User: The target is an SMI1/KNR4 family protein from Streptomyces.

Target sequence: MIDPVSVDLAQFLTSWYGPPDASSSRLSGPHAWLPEPLKDWHELSSQWTRPLMTLRRMRAPKEITIEDGKAIFMTDAGDEVWAFDPGSPTDVYEGQLYEEWGKCAESLPEFLTHNALNEAAHNATSRRVCDEVKEELLSEILAPMTEVSFRGWRVPRAGHRVFMGDSLIADVGPALQDHAPWGLKSGYVQIQIGSKEPAAMTYLDKISNLDWLKSGRIE

Starting binder: KIYDVEVYLEDGLFIIDISYEDEQYDKYWTDTDEDDIEDDDELERLVDRMIKLFWPRMRLKFRFIR

Co-folded model of the target and the binder:
Amino acid sequence: MIDPVSVDLAQFLTSWYGPPDASSSRLSGPHAWLPEPLKDWHELSSQWTRPLMTLRRMRAPKEITIEDGKAIFMTDAGDEVWAFDPGSPTDVYEGQLYEEWGKCAESLPEFLTHNALNEAAHNATSRRVCDEVKEELLSEILAPMTEVSFRGWRVPRAGHRVFMGDSLIADVGPALQDHAPWGLKSGYVQIQIGSKEPAAMTYLDKISNLDWLKSGRIE
Amino acid sequence: KIYDVEVYLEDGLFIIDISYEDEQYDKYWTDTDEDDIEDDDELERLVDRMIKLFWPRMRLKFRFIR
């Protein structure tokens, strides 16, 4: 397994999205109160002019304020928000609109790495998605990849796992039924695999009984 | 929040264009061309599949806001 703390985000982002094309925006003065991992993320990610995130959105440093003892630093397209506690700034909390905060098991550095990998898989220009994969096929599909041992941020839901290989990121989670109430489909998983190199995924064409949707983000 | 999902042809392939309430959008190519889709029901299933797999937390919301 890959230890999340061993992932070099600068190297990863450069490999995945290409070389930086903008100057780093230093955070100082009024933003000095922000947690160091979050400042590091903003200073790093500002070096790309293309969006690195589409599923979720980092609040700009000037928009991060303390509200009811928490400082929201990220949101998604729905109701989800993520915050840190200024008194314990490496702790991450998840919330939904009108609900109480739950503490994430991952510290802020691990959480930011988890988010970056999840977004990178989604933002891949070459993707393969299958919503119903028999569990028995997993070892063959994941053969060129190694699991990243993330500890408990449930993105998008509980049971999702992240795998990395050479130019590959996979997200594997429980398959869902295609009708309400969207229960689990026993014996099946859903898989998303992203790459910048479509050739890295041609081995998947030799695995029978899979219905891949090929797709990719248009920049 | 997703405001709208549009599907159209570009260079003979279906493109999924997702608009958000904050006026941002995402655009995805697919490997489905117009010869692969026989009717509007198949097209709707393609769009639903993409939305379900990309934004699973929002599946029930899409059903109701559509």

Model: All structures and binding effects here are computer predictions, not measurements.

User: Is the binder swap R57K likely to make it stickier toward the target?

Model: No, binding is likely unchanged. In this binder loop, arginine forms a salt bridge with the target's E80 and a hydrogen bond to the backbone of its P156. Lysine keeps the positive charge and both interactions, which probably explains the tie. The starting binder remains the parent, the best design so far and the basis for the next mutant.

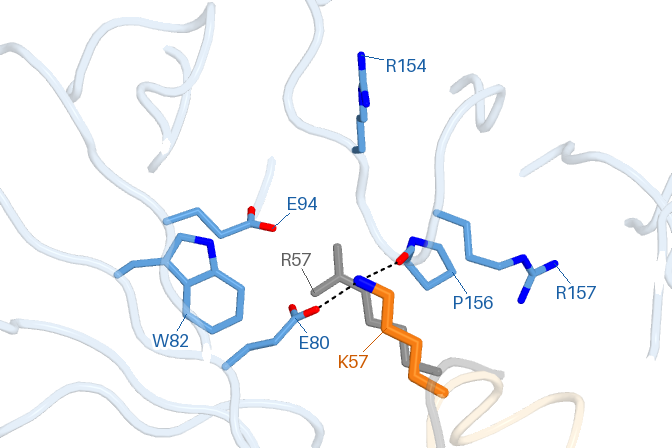
R57K near the target's E80 and P156, with the old side chain gray, the new one orange and target residues blue. Here and below, any dashes link polar atoms that lie close in one sampled model; the discussion ignores those that don't recur across predictions.

User: Does F54D weaken the interaction with the target?

Model: No, the interaction is predicted to tighten. F54, in the binder's helix, rests against the target's H122 and R127. Aspartate gives up R127, touches the target's L55 and H122, and hydrogen-bonds to that histidine. A small polar group may suit this partly polar spot better than a bulky ring. F54D is carried into the parent.

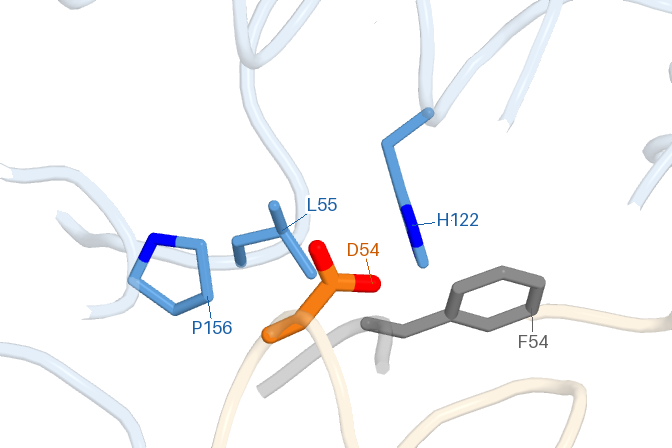
F54D beside the target's L55 and H122, with the old binder laid onto the new pose.

User: Explain how R57N changes binding.

Model: It boosts predicted binding. The binder's arginine pairs with the target's E80 and, in this parent, hydrogen-bonds to its Q96. Asparagine instead nestles against the target's G78 and Q96. The pose shifts, bringing the binder's Y3 and Y25 into contact while its K1 and D22 lose salt bridges, so the benefit may come from the new overall fit. The parent is now F54D/R57N.

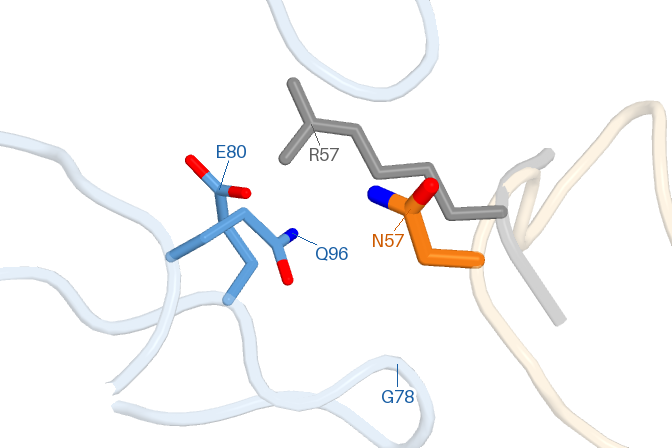
R57N with the target's G78, E80 and Q96.

User: Is W29S likely to make the binder stickier?

Model: No, likely far less sticky. W29, in the binder's third strand, lies across the target's K214, S215, G216 and I218, while its backbone hydrogen-bonds to that target strand. With serine, no reliable bound arrangement emerges. The broad tryptophan ring probably supports the pairing of the two strands, and the parent keeps it.

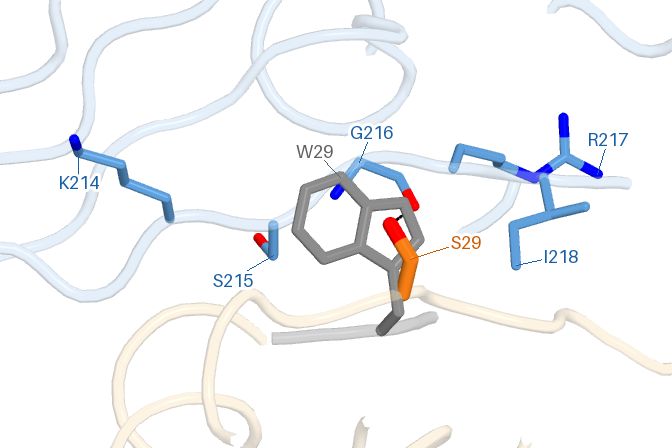
W29S alongside the target's K214 through I218.

User: Does M58I weaken the interaction?

Model: No, the modelled interaction is essentially unaffected. Methionine and isoleucine both reach the target's A77 from a binder loop, and either hydrophobic side chain seems adequate against that small methyl group. The binder's R45 and D48 lose their contacts with the target's D178 and W182 at no evident cost. The parent keeps M58.

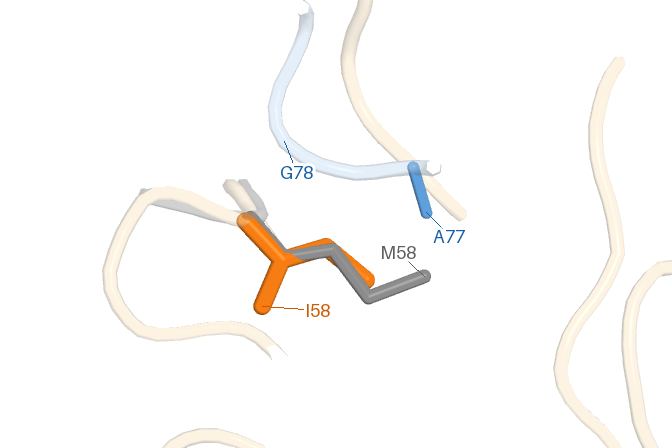
M58I next to the target's A77 and G78.

User: Briefly, how does N57L change binding?

Model: It severely erodes predicted binding. The binder's asparagine sits against the target's G78 and Q96, whereas the leucine mutant cannot be placed on the target with confidence. Leucine is similar in size but nonpolar, which suggests that this loop position needs polarity. N57 stays.

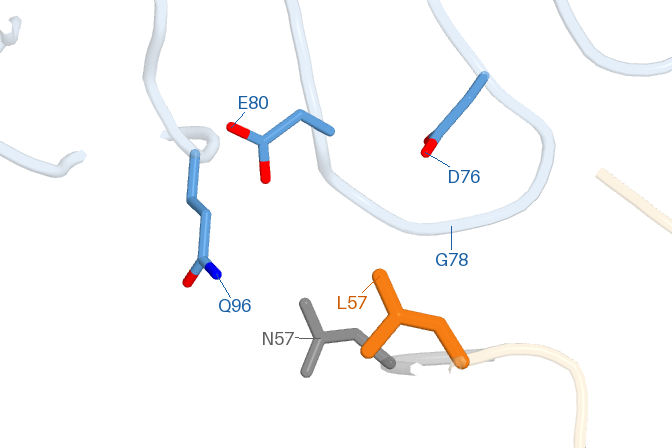
N57L among the target's D76, G78, E80 and Q96.

User: Is Y25I likely to make the binder stickier?

Model: Yes, likely stickier. Y25, in the binder's third strand, hydrogen-bonds with the target's L55, R57 and A77 and leans on the latter two. Isoleucine only grazes the target's T54, R57 and A77, but the binder's E23 gains a salt bridge to the target's R57. That bridge, or isoleucine's preference for strands, may outweigh the lost bonds. The parent becomes Y25I/F54D/R57N.

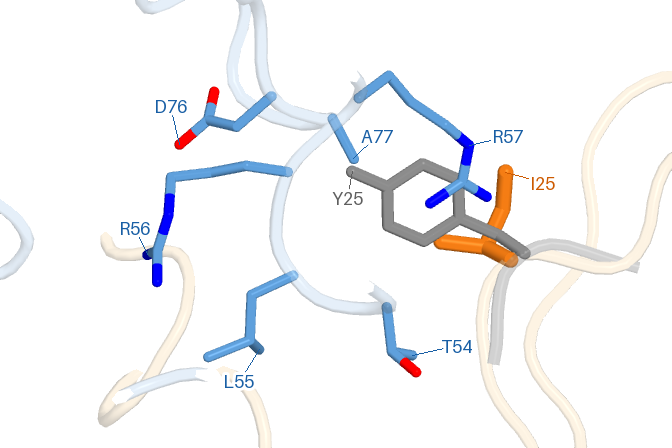
Y25I with the target's T54, L55, R57 and A77.

User: Does W29K weaken the interaction?

Model: Yes, it is predicted to weaken it greatly. Where tryptophan covers the target's strand, lysine merely brushes the target's L213, S215 and I218. The backbone hydrogen bonds at binder position 29 disappear, and the neighboring T30 and D31 lose bonds to the target's K214. A long, flexible chain apparently cannot stand in for a flat ring, and the parent is unchanged.

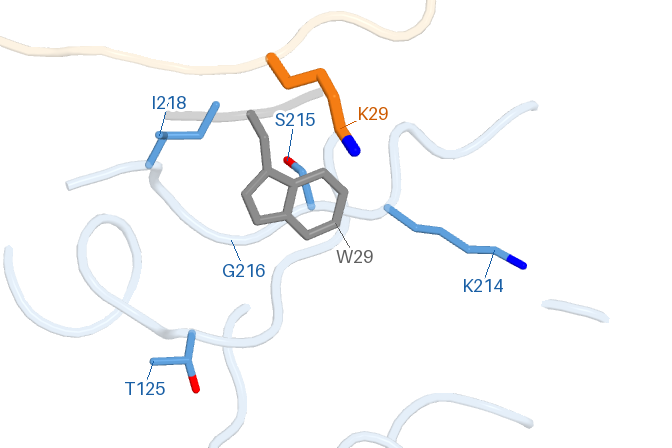
W29K beside the target's K214, S215, G216 and I218.

User: What does R45E do to binding?

Model: It leaves predicted binding as is. From the binder's helix, arginine hydrogen-bonds to the backbone of the target's D178, while glutamate rests on the target's W182 instead. Tolerance of a charge reversal suggests that this position contributes little, or that the contacts offset each other. The swap is not carried forward.

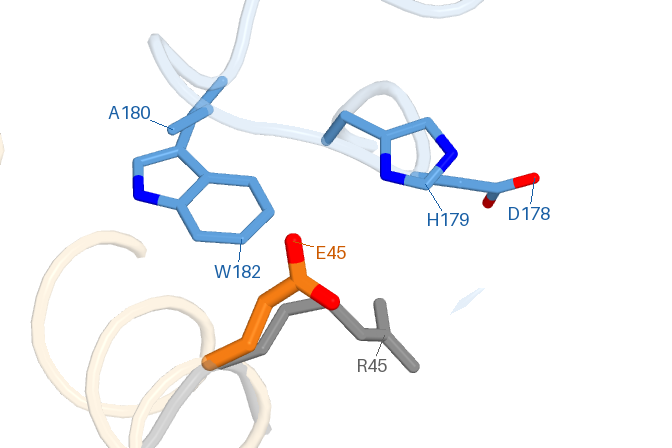
R45E near the target's D178 and W182.

User: Is W29D likely to make the binder stickier?

Model: No, likely much less sticky. Tryptophan's packing and backbone bonds around the target's S215 and G216 give way to a complex too uncertain to interpret. Aspartate is short, charged and poorly suited to strands, any of which could undermine the pairing. The parent retains W29.

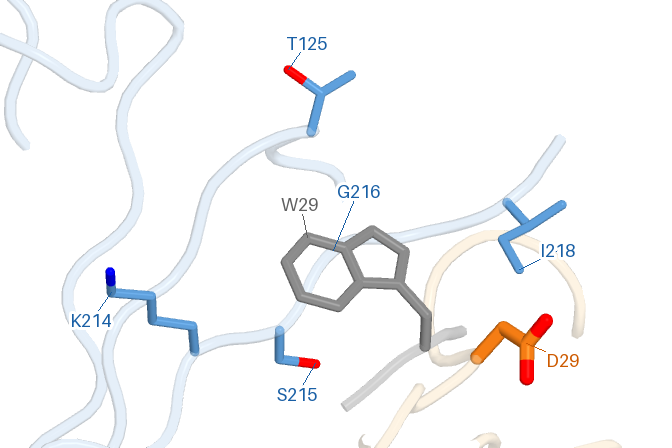
W29D laid onto the parent's pose, by the target's K214, S215, G216 and I218.

User: Does W55F weaken the interaction?

Model: Yes, the computed interaction weakens sharply. In the loop after the binder's helix, W55 fits against the target's L55, D76 and A77 and hydrogen-bonds to the backbone of that leucine. Phenylalanine touches the same residues but has no ring NH to donate. The missing bond is the likeliest cause, though the smaller ring may also matter. W55 stays.

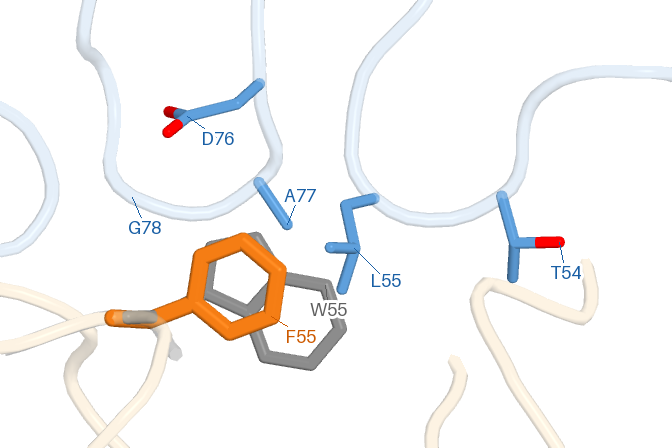
W55F amid the target's L55, D76 and A77.

User: Explain briefly how E23D changes binding.

Model: It is expected to erode binding badly. E23, in the binder's third strand, forms a salt bridge with the target's R57, while aspartate finds no lasting partner. The pose shifts, and although the binder's D22 takes over the bridge, its Y3, D26 and W29 lose interactions with the target's A77, H122 and S215, respectively. Since the charge is the same, glutamate's extra reach probably matters. The parent keeps E23.

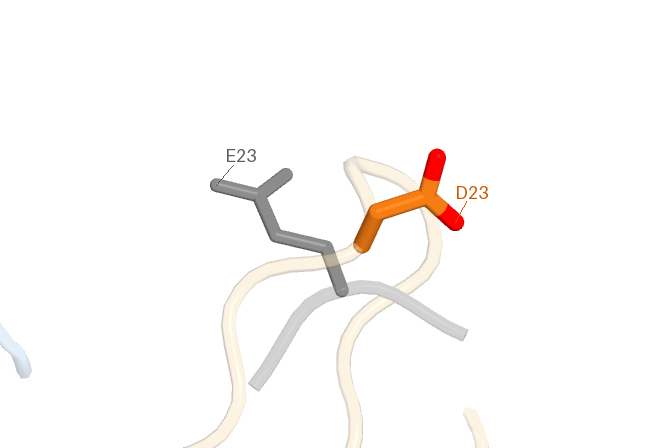
E23D with the old binder laid onto the new pose and no target residue close enough to draw.

User: Is N57Q likely to make the binder stickier?

Model: No, binding is likely unchanged. In the current parent, N57 only skims the target's G78 and Q96. The longer glutamine meets them more fully, without a clear benefit. Both carry a neutral amide, which fits the idea that this position prefers an uncharged polar group. N57 remains in place.

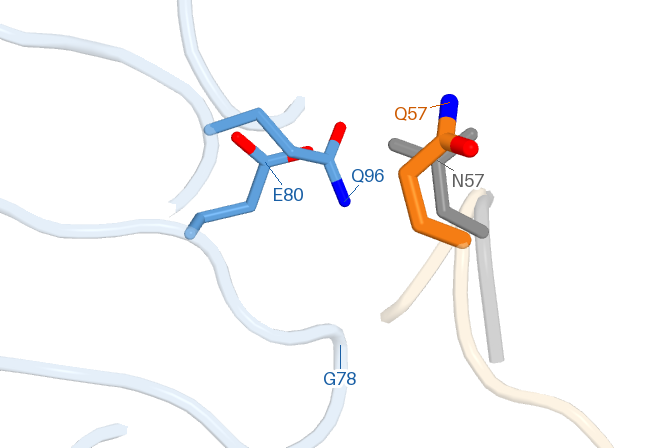
N57Q with the target's G78, E80 and Q96.

User: Does K27F weaken the interaction?

Model: No, it is predicted to be essentially unaffected. At this position in the binder's third strand, both residues lie against the target's I218 and pair with it backbone to backbone. That bond uses no side-chain atoms, which may be why such different residues serve equally well. The parent keeps K27.

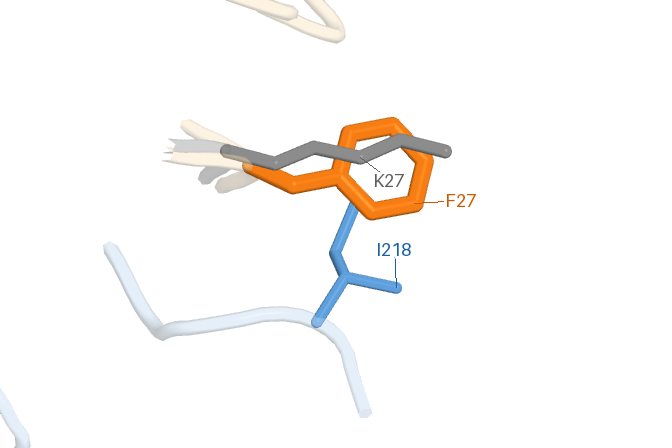
K27F next to the target's I218.

User: In short, how does K52F change binding?

Model: It leaves modelled binding about where it is. K52, in the binder's helix, touches the target's W182 and makes a backbone hydrogen bond to the target's R157. Phenylalanine loses that bond but spreads over the target's R157, L176 and W182. The wider packing may compensate, even as the binder's D48 loses its hydrogen bond to W182. The parent is unchanged.

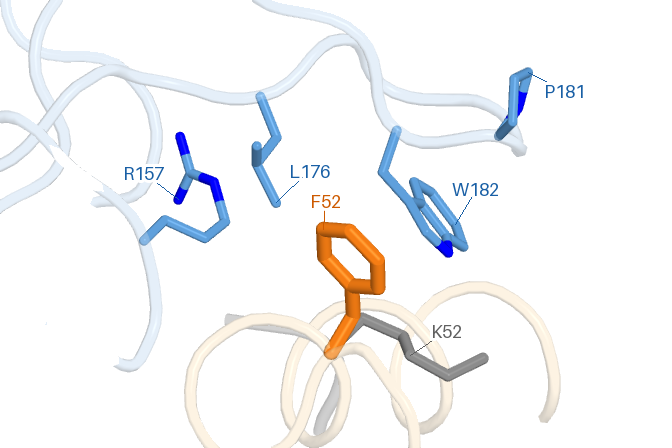
K52F among the target's R157, L176, P181 and W182.

User: Is K52L likely to make the binder stickier?

Model: No, likely less sticky. Leucine touches the target's L176 and W182, but it has neither the lysine's backbone bond to the target's R157 nor phenylalanine's packing there, which may explain the drop. The binder's R45 and D48 also lose contacts, although M58I sheds the same ones without penalty. K52 stays.

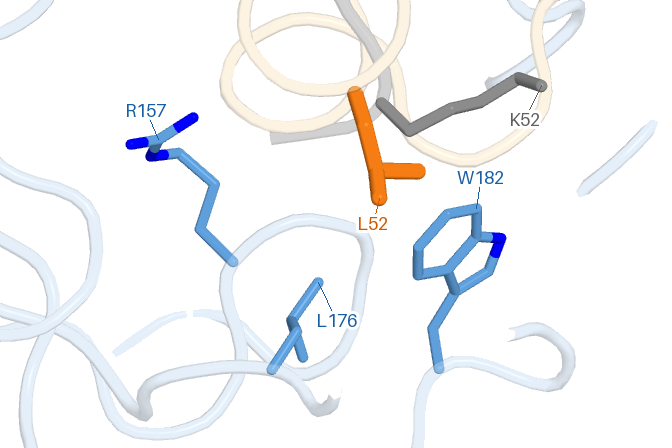
K52L near the target's R157, L176 and W182.

User: Does W29L weaken the interaction?

Model: Yes, the predicted interaction is far weaker. Of tryptophan's contacts along the target's K214 to I218, leucine keeps only the packing against I218. The binder's T30 and D31 also lose their hydrogen bonds to the target's K214. Hydrophobicity alone seems insufficient to hold the strands together, and the parent keeps W29.

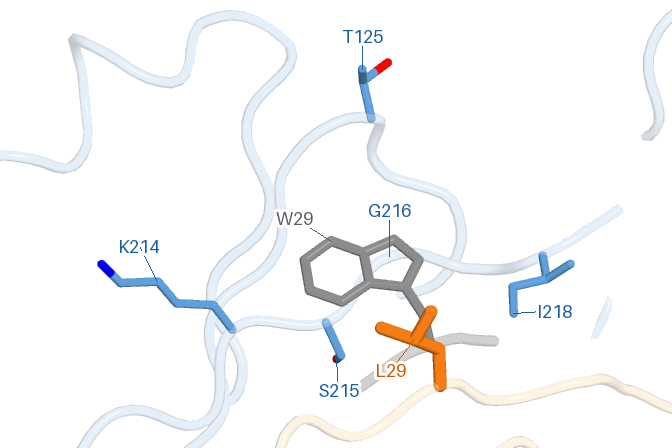
W29L alongside the target's K214, S215, G216 and I218.

User: Which design is best overall?

Model: Y25I/F54D/R57N is predicted to bind far better than the starting binder, and its interface is modelled with confidence.

Its sequence: KIYDVEVYLEDGLFIIDISYEDEQIDKYWTDTDEDDIEDDDELERLVDRMIKLDWPNMRLKFRFIR

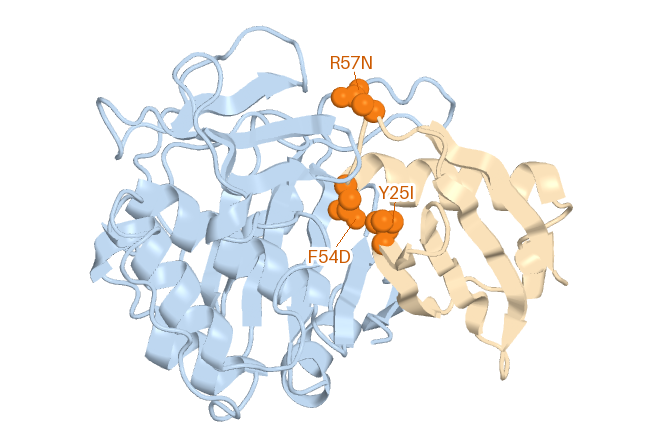
The whole Y25I/F54D/R57N complex, with the target pale blue, the binder pale orange and the changed side chains as orange spheres.

User: What does this target want from a binder?

Model: The predictions favor two tryptophan anchors. The binder's W29 covers the target's strand around S215 and G216, flanked by backbone pairing from binder positions 27 and 31. The binder's W55 sits against the target's L55, D76 and A77 and supplies a hydrogen bond.

Around these anchors, they favor a glutamate at binder position 23 to reach the target's R57, isoleucine over tyrosine at 25, and a neutral amide at 57, facing the target's G78 and Q96. Aspartate is preferred to phenylalanine at binder position 54, though its bond to the target's H122 is absent from the final model, so the reason is uncertain. Binder position 52 does better with lysine or phenylalanine, which both stay in touch with the target's R157, while positions 27, 45 and 58 tolerate the one swap tried at each.

On the binder, the predictions argue against serine, lysine, aspartate or leucine at 29, phenylalanine at 55, aspartate at 23, and leucine at 52 or 57. Even a conservative swap can be costly when it removes a hydrogen-bond donor or shortens the reach of a charge.